An aspartate at the end of a helix, its negative charge on offer to a binder, marks this site on the PPC domain-containing protein from Mycoplasma marinum. The site also takes in the face of that helix, nearby loops and short stretches of strand. A computed assessment of the interface, with no experiment behind it, supplies every structure and outcome described here.

Target sequence: MEYKKLNNGSIALKISIGEKIRESLTKLVADEAIKFAKIEGVGAIENVTLGFLQENGEYKTKEFKEELELLSMKGSIAGDGEIHLHVTLGKKDFSVIGGHFFEGEVIGVGEIFITILSDQSILKKQTGKDKFPTWQLK

Starting minibinder, 75 residues: DEEKRERAEARLSILQRMLKQAERSGDKSEKTKEILKQGEDFIKMLKEEIKKGKFNEEVQKEKFDFLVKNLPYYI

Predicted complex (target, then binder):
């Protein structure tokens, strides 16, 4: 992967063919000590694992081995470097699938914008009726 | 020096979360046990470097990137 720090402090990330998106983002978040940011991206990927959150707080997962267009990636970096990602994916027949993004491998390009929002983290904790950790804004 | 500390703390934080998730996955294979042990040893190294204020950036990155590649991914 290659990345460039921009004039506004945000990051442009290019993920190379054969590299995995979540793995690449995890390395970047650590290398730059990113505390709180927004993620957006496009690309061409395969071997994608998606999830759908179940009532018990666990994910039902599905693997898609086919080549897919990464139409959108939206996510956040918060807590102690936790990366939360959702995607929409285009199939060869132009139908669209999507879900919680676990991992996928770049086959054409991965072009990702990381918008740095703060040098202070927003922690995530599971409180009250939460099924999983969420932002602690107070 | 402050940037090096922040990177070491970020690596420590991320890795602790990854190890906790990997332990919860229930994978008891010898490969996973070996990787978890390497993760625990690296956590110890990171804590010592943070305590001493002396950071080996190249070794930290190599060990961290290896663990990120080889641990089960997390949410």
């Amino acid at each position: 992967m290659e990345y460039k720090k921009l004039n506004n402090g945000s990051i442009a990330l290019k993920i190379s063919i054969g590299e995995k998106i979540r793995e690449s983002l995890t390395k970047l978040v650590a290398d730059e000590a990113i505390k709180f940011a927004k993620i957006e991206g496009v690309g061409a990927i395969e071997n994608v694992t998606l999830g759908f959150l179940q009532e018990n707080g666990e994910y039902k997962t599905k693997e898609f081995k086919e080549e897919l267009e990464l139409l959108s990636m939206k996510g956040s970096i918060a807590g102690d470097g936790e990366i939360h990602l959702h995607v929409t994916l285009g199939k060869k027949d132009f139908s669209v699938i999507g879900g919680h993004f676990f991992e996928g491998e770049v086959i054409g390009v991965g072009e990702i914008f990381i918008t740095i929002l703060s040098d202070q983290s927003i922690l995530k904790k599971q409180t009250g009726k939460d099924k999983f950790p969420t932002w602690q804004l107070k | 020096d402050e940037e090096k500390r922040e990177r070491a703390e970020a690596r420590l934080s991320i890795l602790q979360r990854m190890l906790k998730q990997a332990e919860r996955s229930g994978d008891k294979s010898e490969k996973t046990k070996e990787i978890l042990k390497q993760g625990e040893d690296f956590i110890k190294m990171l804590k010592e470097e943070i305590k001493k204020g002396k950071f080996n950036e190249e070794v930290q990155k190599e060990k961290f990137d290896f663990l990120v590649k080889n641990l089960p991914y997390y949410i």

The aspartate is the target's Asp31, which forms salt bridges with the binder's Arg11 and Lys61. The binder's first helix runs past target Ala30, Ala33 and Asp80. Its third helix lies along target Glu23, Thr26 and Lys27, and its tail reaches target Tyr59, Phe102 and Glu103. Every swap is made in the binder, on the best design so far.

Swapping Arg11 to Tyr and Tyr73 to Leu gives a design that ranks worse than the start. Tyr11 touches target Ala30 and hydrogen-bonds to Asp31, but a neutral ring cannot reproduce arginine's salt bridge. Leu73 lets go of target Phe102 and Glu103, where the tyrosine rested. Either loss could be responsible, and new polar contacts from binder Arg7 and Arg17 do not compensate.

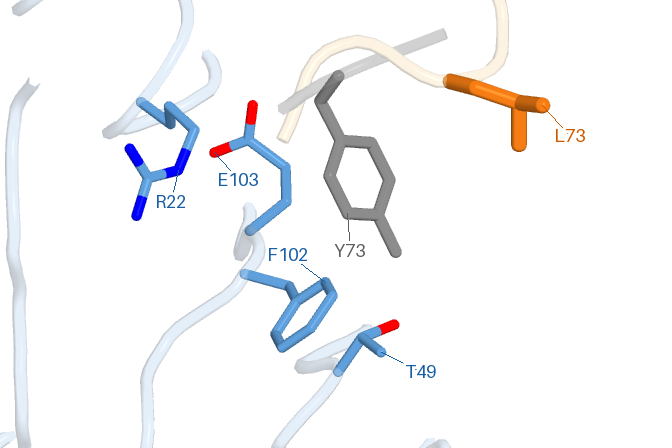
Tyr73 to Leu near target Arg22, Phe102 and Glu103, with the old side chain gray, the new one orange and target residues blue. Here and below, any dashes link polar atoms that lie close in one sampled model; some don't hold up in repeat predictions, and the text doesn't count them.

With Arg11 to Lys and Asp65 to Leu, computed binding goes down sharply. Leu65 keeps contact with target Lys27 and removes a negative charge near Asp31, which looks helpful. Yet Lys11 only grazes target Ala30, and both its position and binder Lys61 lose their salt bridges to Asp31. Positive charge alone may be insufficient at position 11, where arginine offers more reach and a broader hydrogen-bonding group.

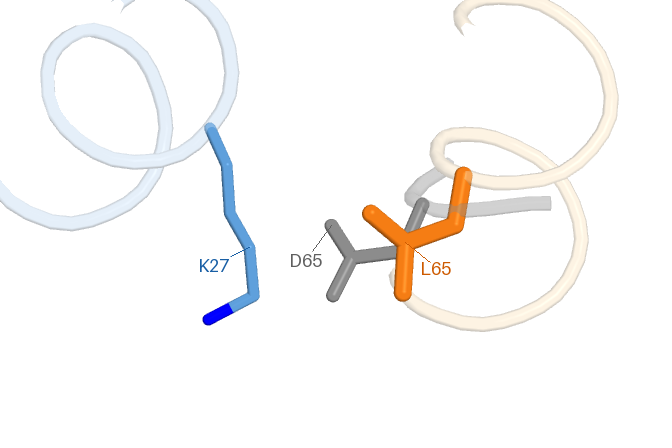
Asp65 to Leu beside target Lys27.

Arg7 to Leu with Val68 to His scores far below the start. Arg7 lay against target Asp31, and Val68 against target Glu23 and Thr26. A bulky, polar histidine might fit poorly between the helices, but the new complex cannot be placed reliably, so no contacts are available to test that idea.

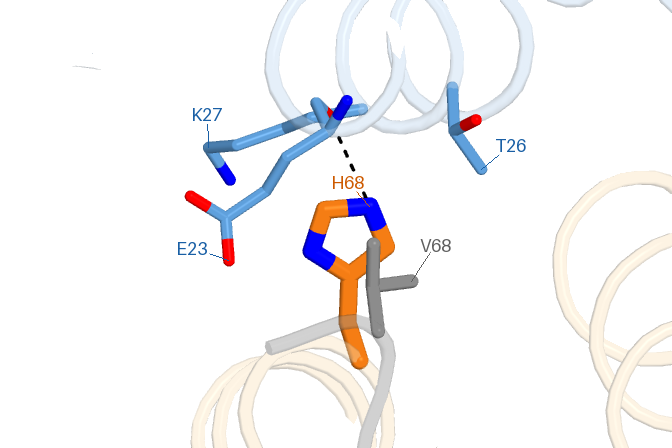
Val68 to His near target Glu23, Thr26 and Lys27.

Ala10 to Val and Ile75 to Phe leave the ranking about level. Valine extends alanine's contact with target Ala33 to Val29 and Lys35, while Phe75 keeps target Tyr59 and adds His100. Binder Arg17, however, loses its hydrogen bond to the backbone of target Asp80. Gains and losses may cancel, and the starting design stays in place.

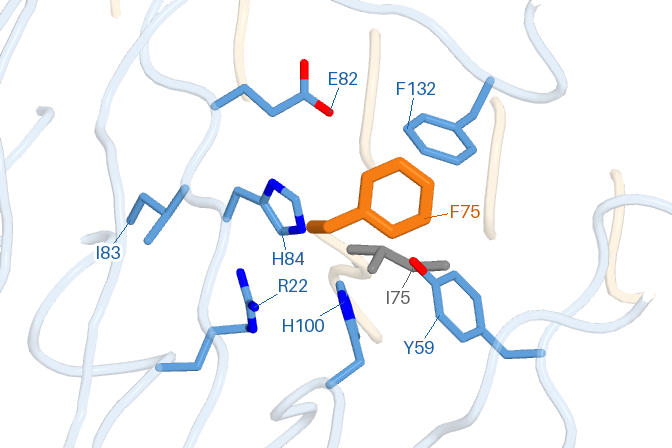
Ile75 to Phe among target residues including Arg22, Tyr59 and His100.

The pair Arg7 to Val and Arg17 to Asp is predicted to weaken binding. Val7 still touches target Asp31. Arg17 had hydrogen-bonded to the target's Asp80 backbone and leaned on Glu82, whereas Asp17 loses that bond and brings its own negative charge close to the glutamate. Repulsion on this acidic patch is the likelier cause.

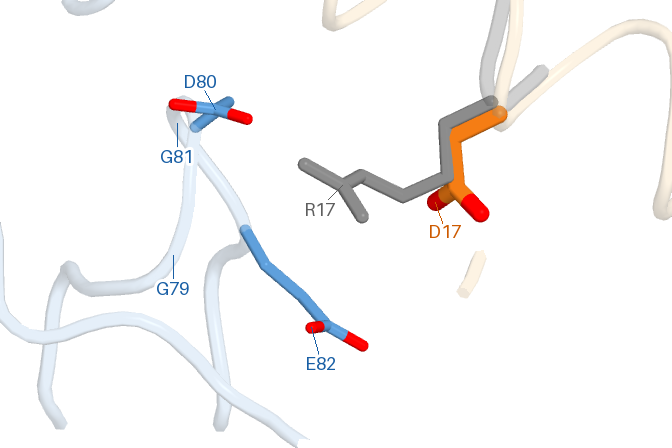
Arg17 to Asp beside target Gly79, Asp80, Gly81 and Glu82.

Ala10 to Met together with Tyr74 to Ile scores above the start, and both swaps are carried forward. Where alanine met only target Ala33, the long, flexible methionine also reaches Val29 and Gly81, and binder Glu6 gains a salt bridge with target Lys35. Position 74 merely trades faint contact with target Arg22 and Thr26 for faint contact with Phe102. Better nonpolar filling at position 10 is the more plausible source of the gain, though it is not tested alone.

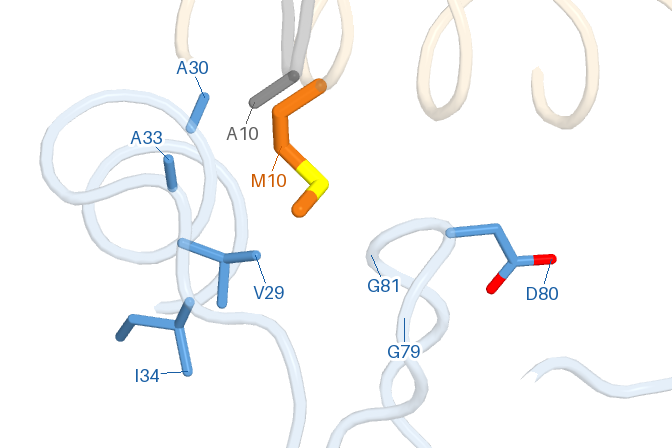
Ala10 to Met among target residues including Val29, Ala33 and Gly81.

Ile74 to Met and Ile75 to Asn are predicted to stabilize the complex, making this the best design so far. Met74 settles against target Arg22, where Ile74 had only brushed Phe102. Ile75 had leaned on target Arg22 and bonded to His100 through its backbone. Asn75 instead bonds to Arg22 through its backbone and to His100 through its amide side chain. The tail appears better anchored, and both swaps are kept.

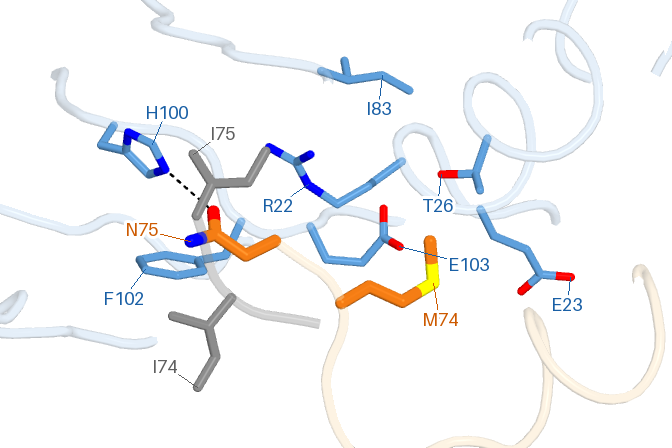
Ile74 to Met and Ile75 to Asn near target Arg22, His100 and Phe102.

Computed binding is essentially unchanged by Glu6 to Asp and Lys37 to Ala. The shorter acid preserves the salt bridge to target Lys35, and position 37, on the binder's second helix, has no lasting contact before or after. Either acid seems to serve at position 6. Neither swap is retained.

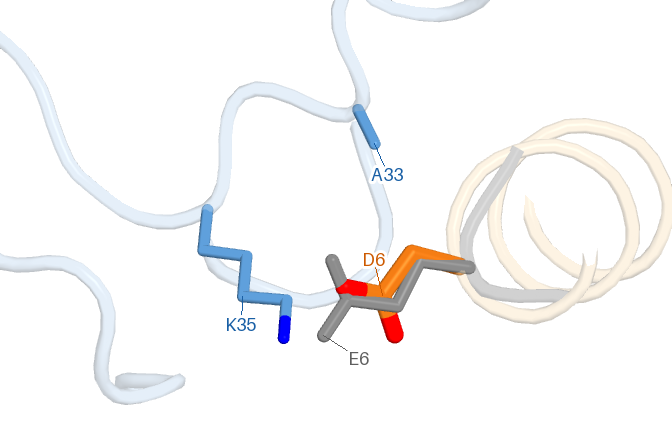
Glu6 to Asp near target Ala33 and Lys35.

A design with Met10 to Ser and Ser13 to His ranks worse than the best so far. Met10 by now covers target Val29, Ala33, Lys35 and Gly81, but serine reaches only Ala33. His13 still touches target Asp80 without making Ser13's hydrogen bond to its backbone, and the bridge from binder Glu6 to target Lys35 disappears. Both swaps give something up, so they may share the cost.

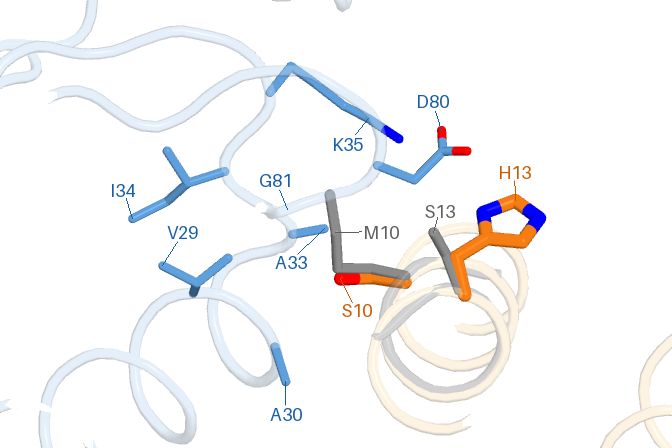
Met10 to Ser and Ser13 to His near target Val29, Ala33 and Asp80.

Met10 to Tyr, paired with the binder's Lys31 to Glu, is predicted to destabilize the complex. Tyrosine keeps methionine's partners, adds target Ile34 and Asp80, and hydrogen-bonds to the backbones of Ile34 and Gly81. Binder position 31 stays clear of the target. The richer contacts do not explain the drop. The rigid ring may displace its neighbors, since binder Arg7 leaves target Asp31 and Ser13 loses its hydrogen bond, but the charge reversal could also matter.

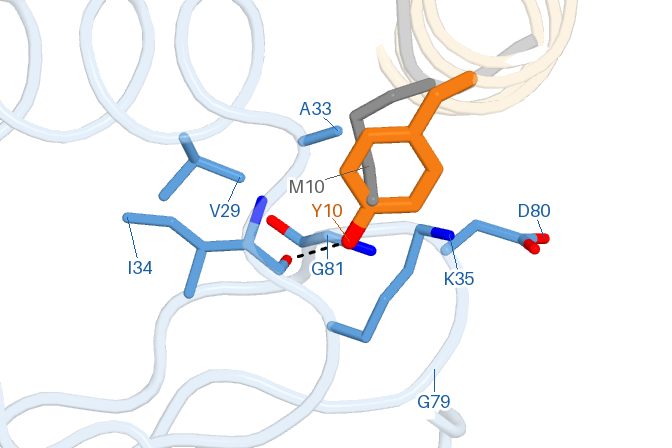
Met10 to Tyr among target residues including Val29, Ile34 and Gly81.

Arg11 to His and Ile14 to Tyr send computed binding far down. His11 hydrogen-bonds to target Asp31 and the Ala30 backbone, but the salt bridge is gone. Tyr14 shifts from target Ala30 to Thr26 and bonds to the Gly81 backbone, while binder Ser13 loses target Asp80 and Arg17 loses its bond to Gly81. The ring may be too large here, and once again a design lacking Arg11 fares poorly.

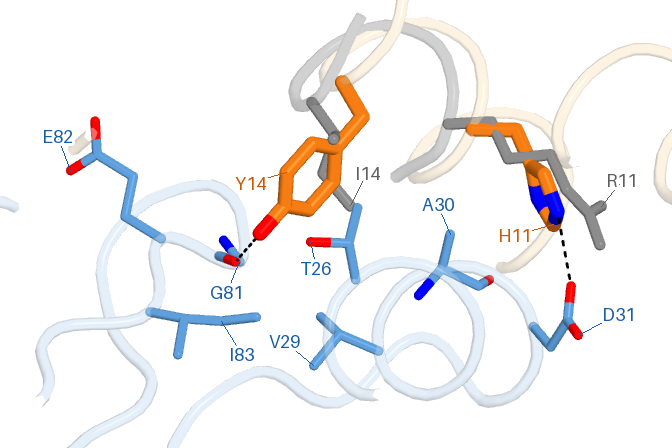
Arg11 to His and Ile14 to Tyr near target Thr26, Ala30, Asp31 and Gly81.

Met10 to Thr with Asn75 to Tyr scores below the best design so far. The short, branched threonine holds target Val29 and Ala33 but misses Lys35 and Gly81. Tyr75 rests on target Tyr59, abandoning the hydrogen bonds to Arg22 and His100. Binder Glu6 also loses its salt bridge, and Arg17 its bond to target Gly81, so both ends of the interface appear looser.

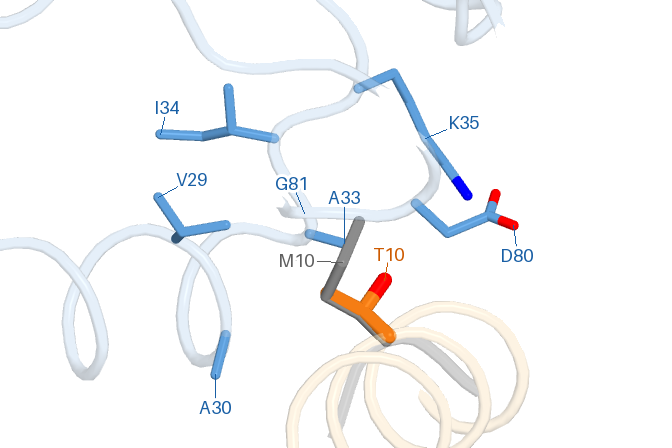
Met10 to Thr near target Val29, Ala33, Lys35 and Gly81.

Combining Lys69 to Asn with Asn75 to Tyr is predicted to weaken binding. Lys69 lay against the oppositely charged target Glu23, while Asn69 hydrogen-bonds to target Lys27. Tyr75 now leans on target Phe102, again without asparagine's bonds to Arg22 and His100. Its changing partner suggests that the ring has no well-defined seat.

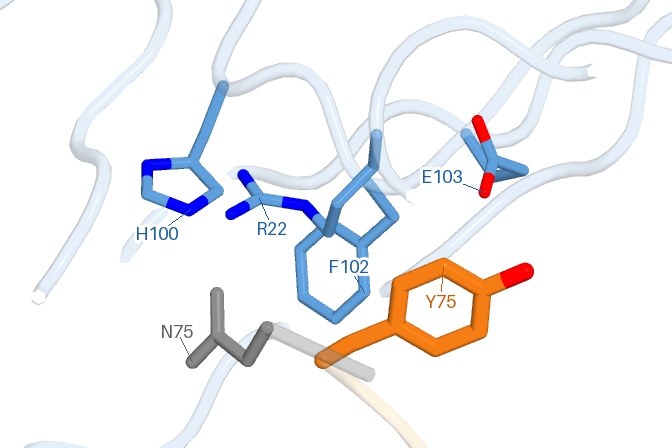
Asn75 to Tyr near target Arg22, His100, Phe102 and Glu103.

After Arg7 to Lys and Phe64 to Tyr, the design ranks worse. Lys7 only skims target Asp31, which arginine lay against. Tyr64 keeps phenylalanine's contacts with target Thr26 and Ala30 and adds a hydrogen bond to the Thr26 backbone, but binder Ile14 comes away from Ala30. Accommodating the hydroxyl may disturb a close nonpolar fit, although the lysine could equally be at fault.

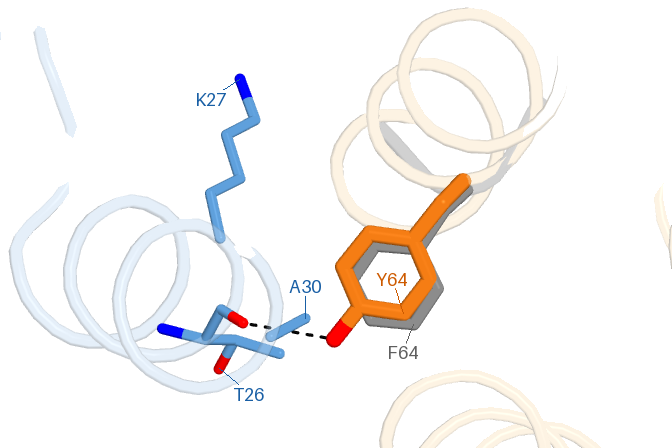
Phe64 to Tyr beside target Thr26, Lys27 and Ala30.

Arg17 to Tyr and Asn75 to Ile lower computed binding. Tyr17 stays against target Glu82 but lacks arginine's hydrogen bonds to the Asp80 and Gly81 backbones. Ile75 sits only loosely near target Arg22, His100 and Phe102. Both swaps surrender hydrogen bonds, which probably accounts for the decline.

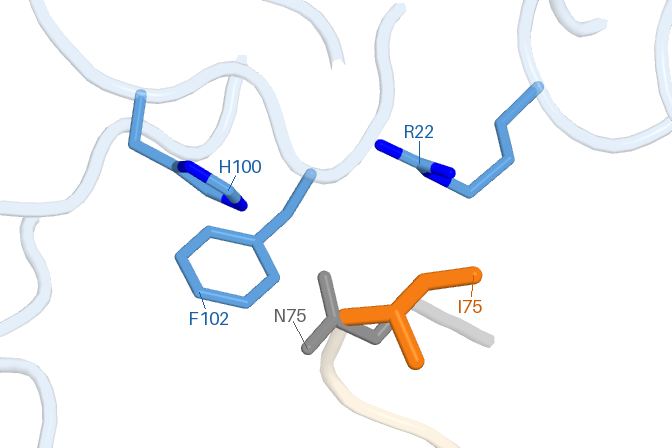
Asn75 to Ile near target Arg22, His100 and Phe102.

The swaps Glu6 to Ala and Lys61 to Ser are predicted to destabilize the complex. Ala6 hardly reaches target Ala33 and cannot pair with Lys35. Ser61 loses touch with the target, giving up lysine's salt bridge to Asp31. Binder Asp65 no longer sits close to that aspartate, but any relief from repulsion seems too small to offset the missing charge pairs.

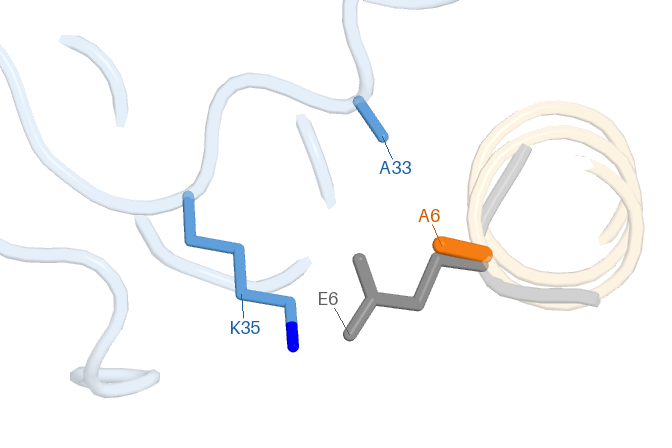
Glu6 to Ala near target Ala33 and Lys35.

The best design overall carries Ala10 to Met, Tyr74 to Met and Ile75 to Asn. It ranks far better than the start, and its interface is predicted with confidence.

Final sequence: DEEKRERAEMRLSILQRMLKQAERSGDKSEKTKEILKQGEDFIKMLKEEIKKGKFNEEVQKEKFDFLVKNLPYMN

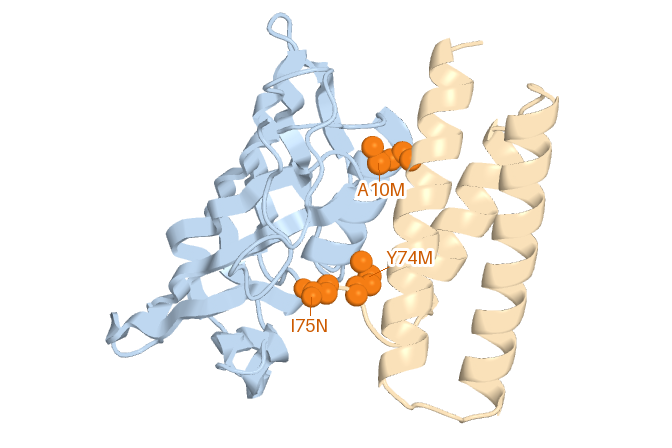
The whole final complex, with the target pale blue, the binder pale orange and side chains that differ from the start as orange spheres.

Because the swaps come in pairs, the preferences at single positions are inferences. The predictions favor surrounding target Asp31 with long, basic side chains: Arg11 and Lys61 for salt bridges, with Arg7 alongside. Every design that replaces Arg11 ranks worse, even with lysine. Target Lys35 appears to want an acid at binder position 6, either glutamate or aspartate.

The nonpolar center favors a flexible methionine at binder position 10, spanning target Val29, Ala33 and Gly81, with Ile14, Phe64 and Val68 covering the target helix around Thr26 and Ala30. The target's Asp80 and Gly81 backbones suit hydrogen-bond donors, supplied by binder Ser13 and Arg17. In the tail, the predictions favor Met74 against target Arg22 and a small, polar Asn75 bonded to Arg22 and His100.

They argue against an acid facing target Glu82, short polar residues at binder position 10, tyrosine at 10, 14 or 64, and tyrosine or isoleucine in place of Asn75. On this target, extra contacts from a larger side chain often come at the expense of those its neighbors already make.